Nanobody substitutions against a DNA-binding protein

The target, a DNA-binding protein or one domain of it: MPGTLLLDSEGLSKLYRKDRTVMALVQAAAEEGVRVATSAMTTLEADYERIHPARIKWILSRVDVHDVTKEITDQAAALLRAHRLHGHTYAIDAAFAVIARDASRPVTVLTSDPEDLTLLCGPSVGVVKV

The starting nanobody, numbered sequentially along its chain: EVQLQASGGGLVQAGGSLRLSCAASRSISSFLEVGWYRQAPGKQRELVASIAVSGSINYPDSVKGRFAISRDNAENTVYLQMNSLKPEDTAVYYCNTIAILNKQFWGQGTQVTVSS

Structure prediction before any mutation:
């Protein structure tokens, strides 16, 4: 299994806006057969009216967008309880972290704010600030 | 496969300067991190300087203020400028890159010897 590159909302937003760093990392992943992925809630969180919908659709057609199922939210709730975190503040990060923990390893997460995801994803997921 | 070619080592008197270069066979903008490590005889390999993809630069206290890491994306080259060299900086210096999914690549070392 070649592994998984996950984009949180900031990573995905940077891809939408043609950030050269994130574009280079996504291109490197594609060249190595690494799966580029995100969660459905992440696409909602990253959605922004200043980005043309056609561009968003084109990008997302090349990204594995994972459903946020009841199974994932049940696991996310358990994860939040283990870390004594509030669901209303951390729900999207927790669901994303469950997806990252379940993804085909090795896993790298691109985020602009790695502290919460480093905690929630655990040591087996490489959380990288971009 | 990534190949890293380190050069620029040599013999220098204490207080002197050296500049190390590391040429990469692939675009360095596609790495999560690039950096320099060193290993003196009988000691463990240690970080000397790194640049993360975020732009964050890290130095251990032993070299902070004396060493400066930089990169040239157009030339696919990472540099280490070493100033105010001390005999304890004597080591083999290795360049290192960390690719997507945390895979590491190492260059062959270049010897730096600082005489008193």
């Amino acid at each position: 299994m070649p592994g998984t590159l996950l984009l949180d909302s900031e990573g995905l937003s940077k891809l939408y806006r043609k950030d050269r760093t994130v574009m280079a990392l996504v291109q490197a992943a594609a060249e190595e057969g690494v799966r580029v992925a995100t969660s459905a809630m992440t696409t909602l969180e990253a959605d922004y009216e200043r980005i043309h919908p056609a561009r968003i659709k084109w990008i997302l057609s090349r990204v594995d967008v994972h459903d946020v199922t009841k199974e994932i939210t049940d696991q996310a709730a358990a994860l939040l309880r283990a870390h004594r975190l509030h669901g209303h503040t951390y729900a999207i990060d927790a669901a994303f972290a469950v997806i990252a923990r379940d993804a085909s390893r090795p896993v790298t997460v691109l985020t602009s704010d790695p502290e919460d995801l480093t905690l929630l994803c655990g040591p087996s997921v490489g959380v990288v600030k971009v | 496969e990534v190949q890293l070619q380190a050069s620029g080592g040599g013999l220098v008197q204490a207080g002197g300067s050296l500049r190390l270069s590391c040429a990469a066979s692939r675009s360095i903008s596609s790495f999560l991190e690039v950096g320099w490590y060193r290993q003196a005889p009988g000691k463990q390999r240690e970080l000397v300087a790194s640049i993360a993809v975020s732009g964050s630069i890290n130095y251990p206290d032993s070299v902070k203020g004396r060493f400066a890491i930089s990169r040239d994306n157009a030339e696919n080259t990472v540099y280490l400028q070493m100033n105010s060299l001390k005999p304890e900086d004597t080591a083999v210096y290795y360049c290192n890159t960390i690719a997507i999914l945390n895979k590491q690549f190492w260059g062959q070392g270049t010897q730096v010897t600082v005489s008193s």

All structures and changes in binding described here are predictions, not measurements.

Q: What happens when the binder takes Ser29Phe and Phe31Tyr in CDR1 together with Leu101Ile in CDR3?

A: The variant ranks far lower and is dropped. Ser29 and Phe31 only graze the target, whereas Leu101 packs against target Gly3, Val34, Pro106 and Val107, its backbone hydrogen-bonding to Thr108. The variant has no reliable pose, and no single substitution can be blamed.

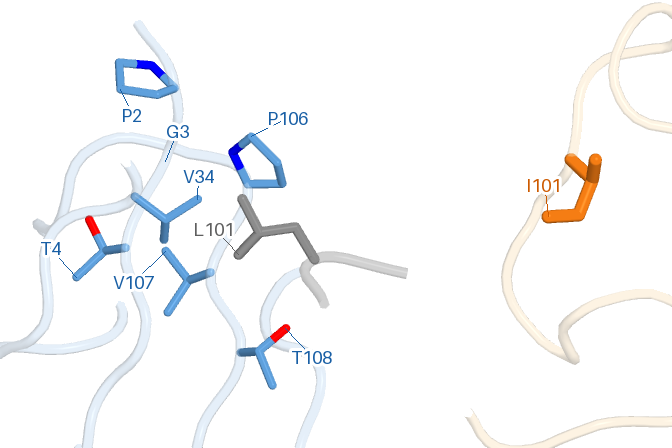
Leu101Ile overlaid on the earlier pose near target Val34 and Pro106, with the old side chain gray, the new one orange and target residues blue. Dashes in these pictures mark polar contacts in a single prediction; only those that persist from model to model count as bonds in the text.

Q: How does Ser29Tyr fare on the starting binder?

A: Predicted affinity is essentially unchanged, so the running best stays. Serine brushes target Ala24 and Leu25, while the larger tyrosine lies against Arg20 and Thr21. Added contact need not bring a gain.

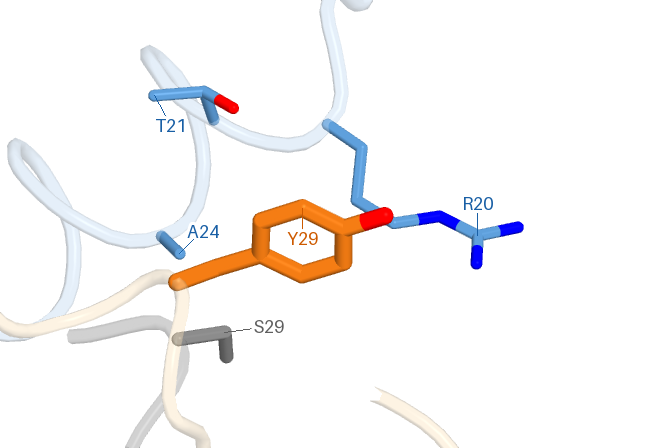
Ser29Tyr with target Arg20, Thr21 and Ala24.

Q: What does Ser54Asp do in the binder's CDR2?

A: The predicted effect is positive, and the variant becomes the running best. Both residues pack against target Lys129. A negative charge beside that lysine plausibly helps, although no salt bridge is modelled.

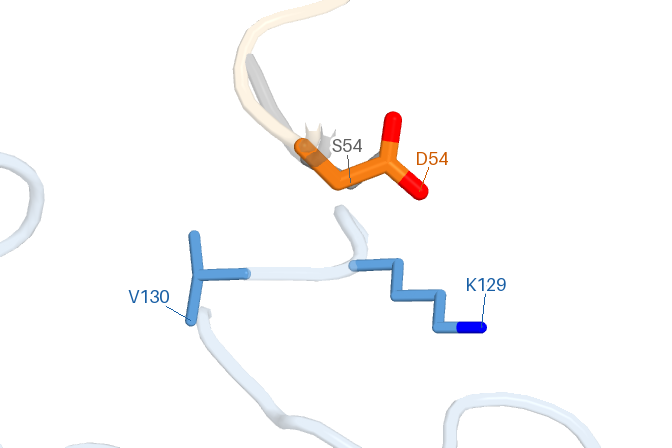
Ser54Asp with target Lys129 and Val130.

Q: With Asp54 in place, what follows from Asn102Gln in the binder's CDR3?

A: Predicted affinity rises, and Gln102 is carried forward. Asparagine lightly touches target Thr108 and Gly126, and glutamine also reaches Val128. The extra methylene may bring the amide closer to these strand residues, though the contacts remain light.

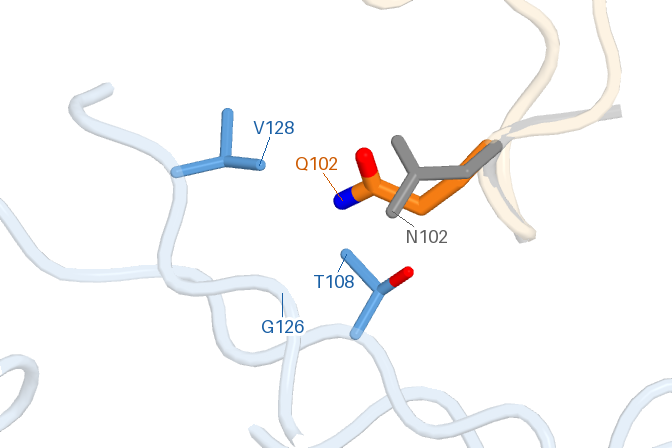
Asn102Gln with target Thr108, Gly126 and Val128.

Q: How does the binder respond to Ile100Phe in CDR3?

A: It ranks far below the running best, so isoleucine stays. Ile100 packs against target Leu25, Glu32 and Val34, with a backbone hydrogen bond to Thr108. Phenylalanine loses that bond and meets Leu5, Leu25, Ala28, Ala29 and Thr108, while binder Leu32 leaves target Leu25. The ring may be too bulky to sit here without disturbing its neighbours.

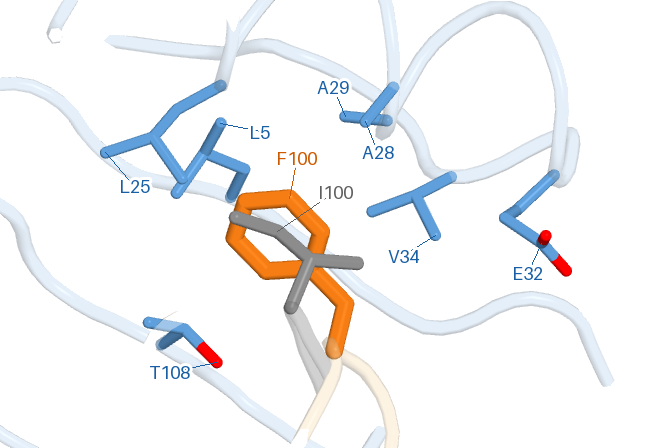
Ile100Phe with target Leu5, Leu25, Ala28, Ala29 and Thr108.

Q: What is the effect of Ser29Ala in the binder?

A: The predicted effect is neutral, and the substitution is not kept. Alanine skims target Ala24 and Leu25 just as serine does, suggesting that the hydroxyl contributes little.

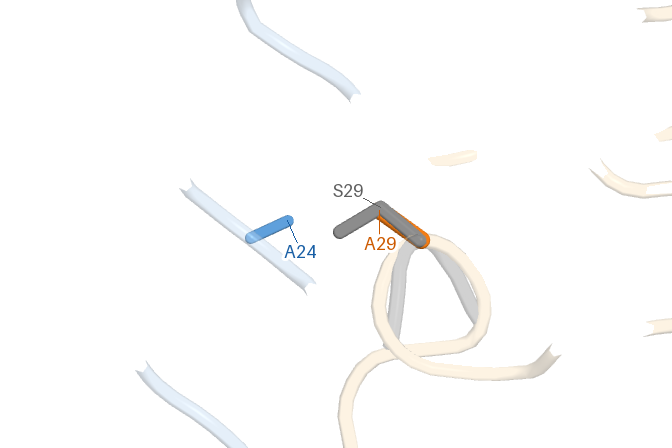
Ser29Ala beside target Ala24.

Q: What about Val34Leu in the binder's CDR1?

A: It ranks level with the running best, which stands. Neither side chain makes lasting contact with the target, which probably explains why the extra carbon matters so little.

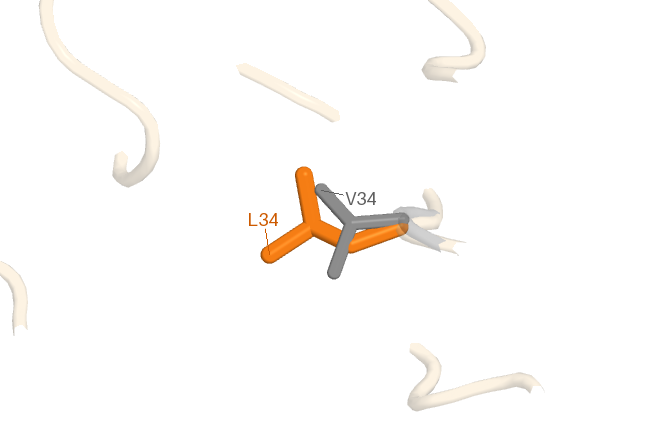
Binder Val34Leu, with no target residue close enough to draw.

Q: What does Phe31Lys do to the binder?

A: Predicted affinity falls steeply, and Phe31 is retained. Phenylalanine only grazes target Leu25, yet the lysine variant has no dependable pose. So light a contact does not explain the loss; the ring may instead support the shape of CDR1.

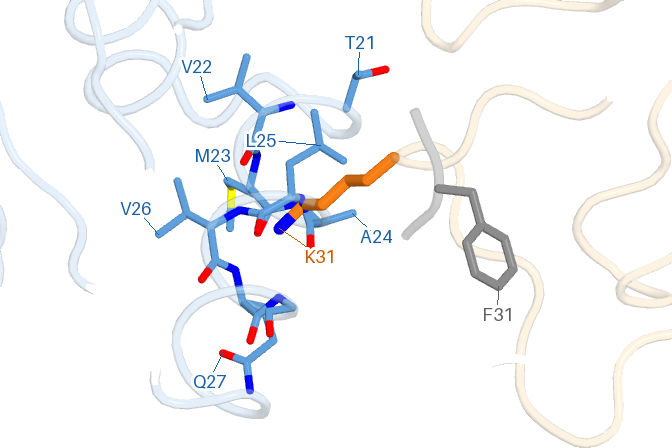
Phe31Lys overlaid on the earlier pose, near target Ala24, Leu25 and Ala28.

Q: How do Ser29Ala, Ala99Gly and Lys103Gln fare together in the binder?

A: The variant ranks higher, and all three enter the running best. Ala29 keeps serine's faint contacts, and CDR3 position 99 stays clear of the target. Gln103 brushes target Glu32, where lysine had no steady partner. Binder Gln102 gains a hydrogen bond to the target's Val107 backbone and packs against Gly126. Since Ser29Ala alone was neutral, the CDR3 pair may help that loop settle, but neither is tested separately.

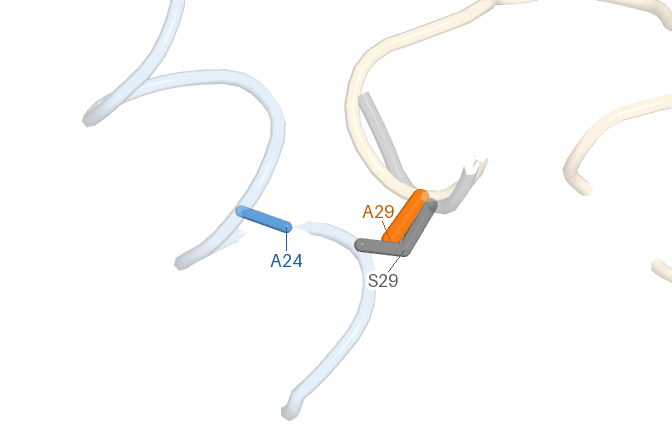
Ser29Ala, from the combined variant, beside target Ala24.

Q: What comes of combining Asp54Leu, Ile100Pro and Leu101Ile in the binder?

A: The predicted effect is strongly negative, and all three are discarded. In the running best, Asp54 lies against target Lys129 and Val130, Ile100 against Ala28, Ala29, Glu32 and Val34, and Leu101 against Gly3, Val34 and Pro106. No credible pose emerges for the variant. Proline lacks a backbone NH and might disrupt the bond from position 100 to target Thr108, but its share of the loss is unknown.

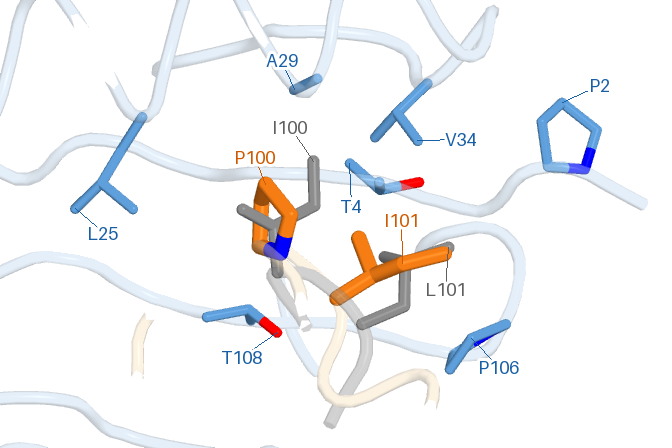
Ile100Pro and Leu101Ile with target Leu25, Val34, Pro106 and Thr108.

Q: How does the binder fare with Ser30Thr, Phe31Trp and Leu101Tyr?

A: Predicted affinity falls sharply, leaving the running best in place. Ser30 lightly touches target Leu25 and Ala28, Phe31 grazes Leu25, and Leu101 nestles against Gly3, Val34 and Pro106. The variant cannot be placed with confidence. Larger rings might crowd either loop, but the causes cannot be separated.

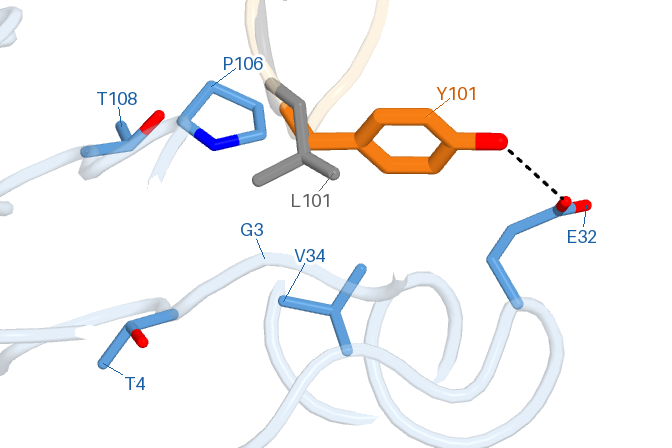
Leu101Tyr with target Gly3, Val34 and Pro106.

Q: What does Asp54Met do in the binder?

A: It ranks much lower, so Asp54 stays. Methionine keeps target Val130 but trades Lys129 for Thr21, which binder Val53 now also contacts. Binder Gln102 loses its hydrogen bonds to target Val107 and Thr108. A long, nonpolar side chain seems a poor partner for the lysine and may unsettle the wider interface.

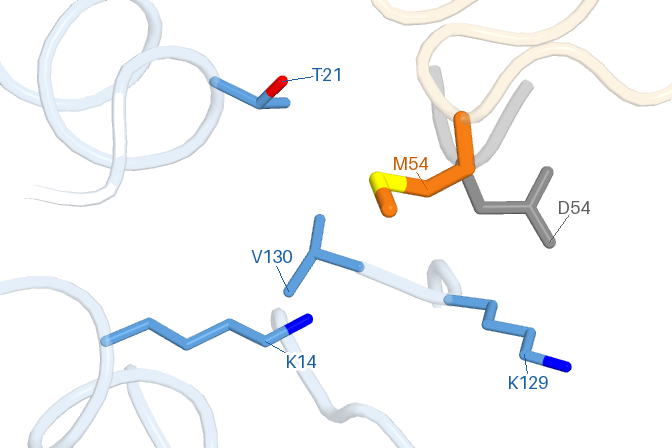
Asp54Met with target Thr21, Lys129 and Val130.

Q: What happens with Ser30Met, Leu32Val and Asp54Ser together in the binder?

A: Predicted affinity holds about steady, and the set is not adopted. Met30 packs against target Gln27, Ala28 and Glu31, beyond serine's light touch. Val32 keeps leucine's partners, target Leu25 and Val128, while Ser54 keeps Lys129 but loses Val130. Binder Arg26 gains a salt bridge to target Glu31, and Gln103 a hydrogen bond to Glu32, but Gln102 loses its bonds to Val107 and Thr108. Gains and losses may cancel.

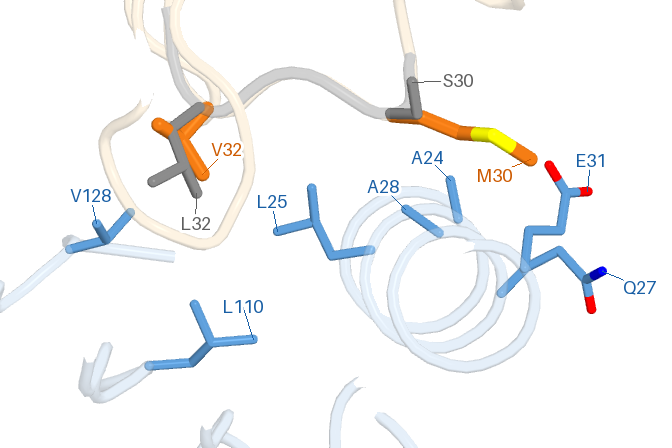
Ser30Met and Leu32Val with target Leu25, Gln27, Ala28, Glu31 and Val128.

Q: How does Ile100Phe fare now that the binder carries Ala29, Gly99 and Gln103?

A: The predicted effect is again strongly negative, and Ile100 remains. This time phenylalanine keeps isoleucine's contacts with target Ala28, Ala29, Glu32 and Val34, and the backbone bond to Thr108. However, binder Leu32 and Val53 both lose target Leu25. Both phenylalanine trials thus break the packing of binder Leu32 on that leucine, a plausible shared cause.

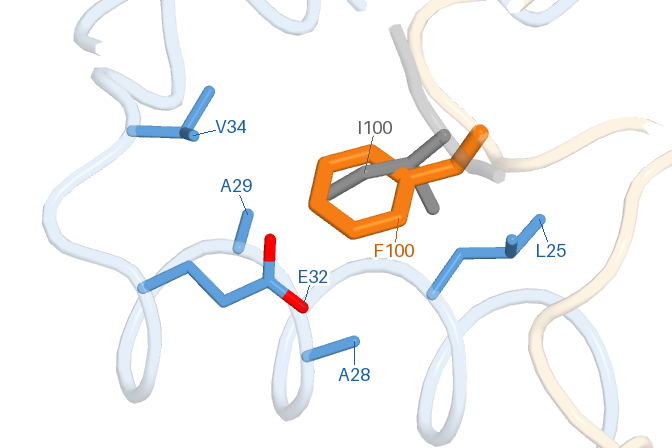
Ile100Phe with target Leu25, Ala28, Ala29, Glu32 and Val34.

Q: What do Ala29Tyr, Leu32Trp and Leu101Phe do together in the binder?

A: The variant ranks far lower and is set aside. Tyr29 moves to target Glu31, Trp32 adds Thr21 to its partners, and Phe101 adds Thr4, Val107 and Thr108. But the pose shifts: binder Asp54 leaves target Lys129 for hydrogen bonds to Arg20 and Thr21, and Ile100 loses Ala28 and Glu32. The combined bulk appears to push the binder out of register.

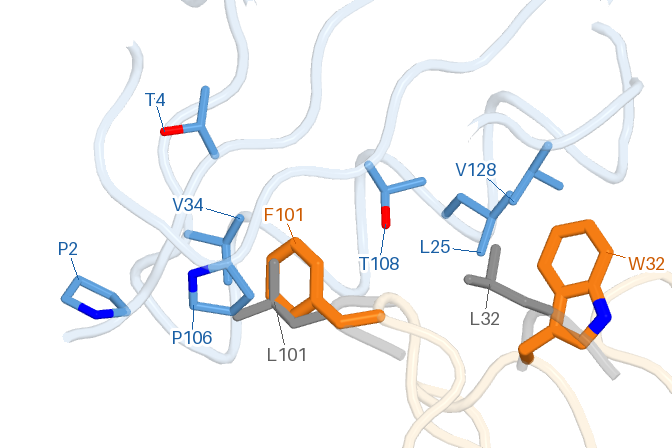
Leu101Phe and Leu32Trp with target Leu25, Val34, Pro106 and Val128.

Q: What is the result of Val53Ile in the binder's CDR2?

A: Predicted affinity falls, and valine is kept. Isoleucine preserves the packing against target Leu25 and adds Thr21. The contacts do not explain the loss, though space beside this helix may be tight.

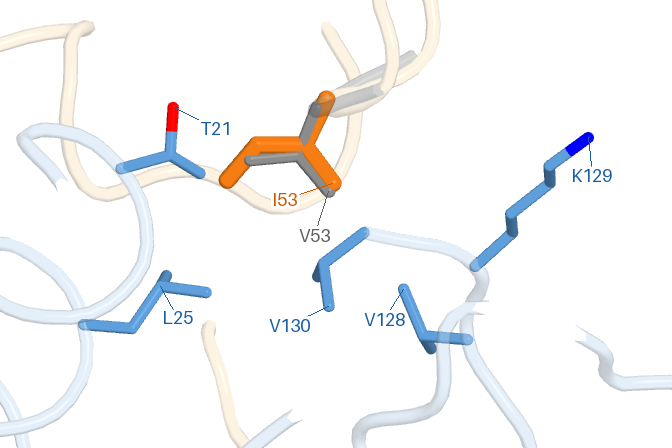
Val53Ile with target Thr21, Leu25 and Val128.

Q: How does Val53Ala compare in the binder?

A: It ranks about the same, so the running best stands. Alanine gives up target Leu25 and only skims Thr21, Val128, Lys129 and Val130. This position seems to accept shrinking more readily than growth.

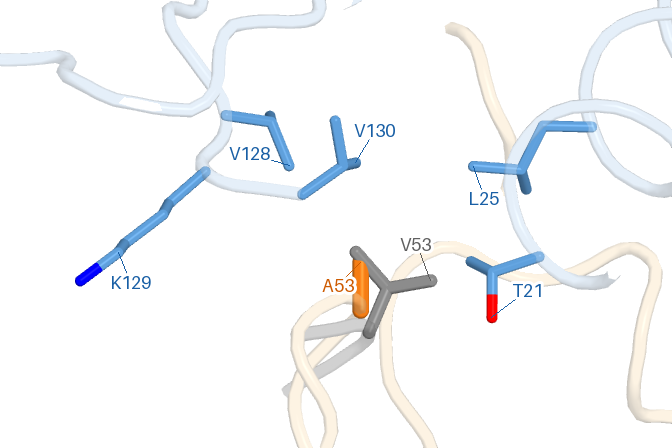
Val53Ala with target Thr21, Leu25, Val128, Lys129 and Val130.

The best design overall carries Ser29Ala, Ser54Asp, Ala99Gly, Asn102Gln and Lys103Gln. It ranks far higher than the start, and its interface is predicted with confidence.

Its sequence: EVQLQASGGGLVQAGGSLRLSCAASRSIASFLEVGWYRQAPGKQRELVASIAVDGSINYPDSVKGRFAISRDNAENTVYLQMNSLKPEDTAVYYCNTIGILQQQFWGQGTQVTVSS

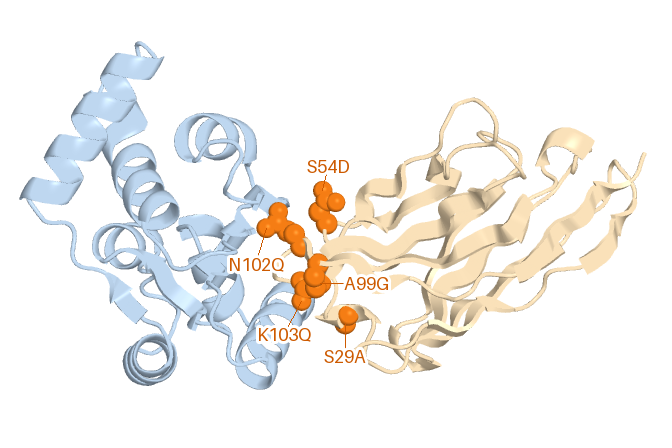
The final complex, with the target pale blue, the binder pale orange and side chains that differ from the start as orange spheres.

The predictions favor medium-sized aliphatic side chains at the centre of this interface. Binder Leu32 packs against target Leu25 and Val128, with Val53 also on Leu25. Binder Ile100 covers target Ala28, Ala29, Glu32 and Val34 and bonds through its backbone to Thr108, while Leu101 fits against Gly3, Val34 and Pro106.

Around that centre, they favor matched polar groups: binder Asp54 beside target Lys129, and Gln102 hydrogen-bonding to Thr108 and the Val107 backbone. Binder Arg26, never varied, forms a salt bridge with target Glu32. Binder positions 29 and 34 tolerate the single substitutions tried.

The predictions argue against phenylalanine at binder position 100, methionine at 54, isoleucine at 53 and lysine in place of Phe31. Every variant replacing Leu101 also ranks far lower, though always with other substitutions present. Above all, they favor avoiding bulk that adds contacts while displacing the packing already there.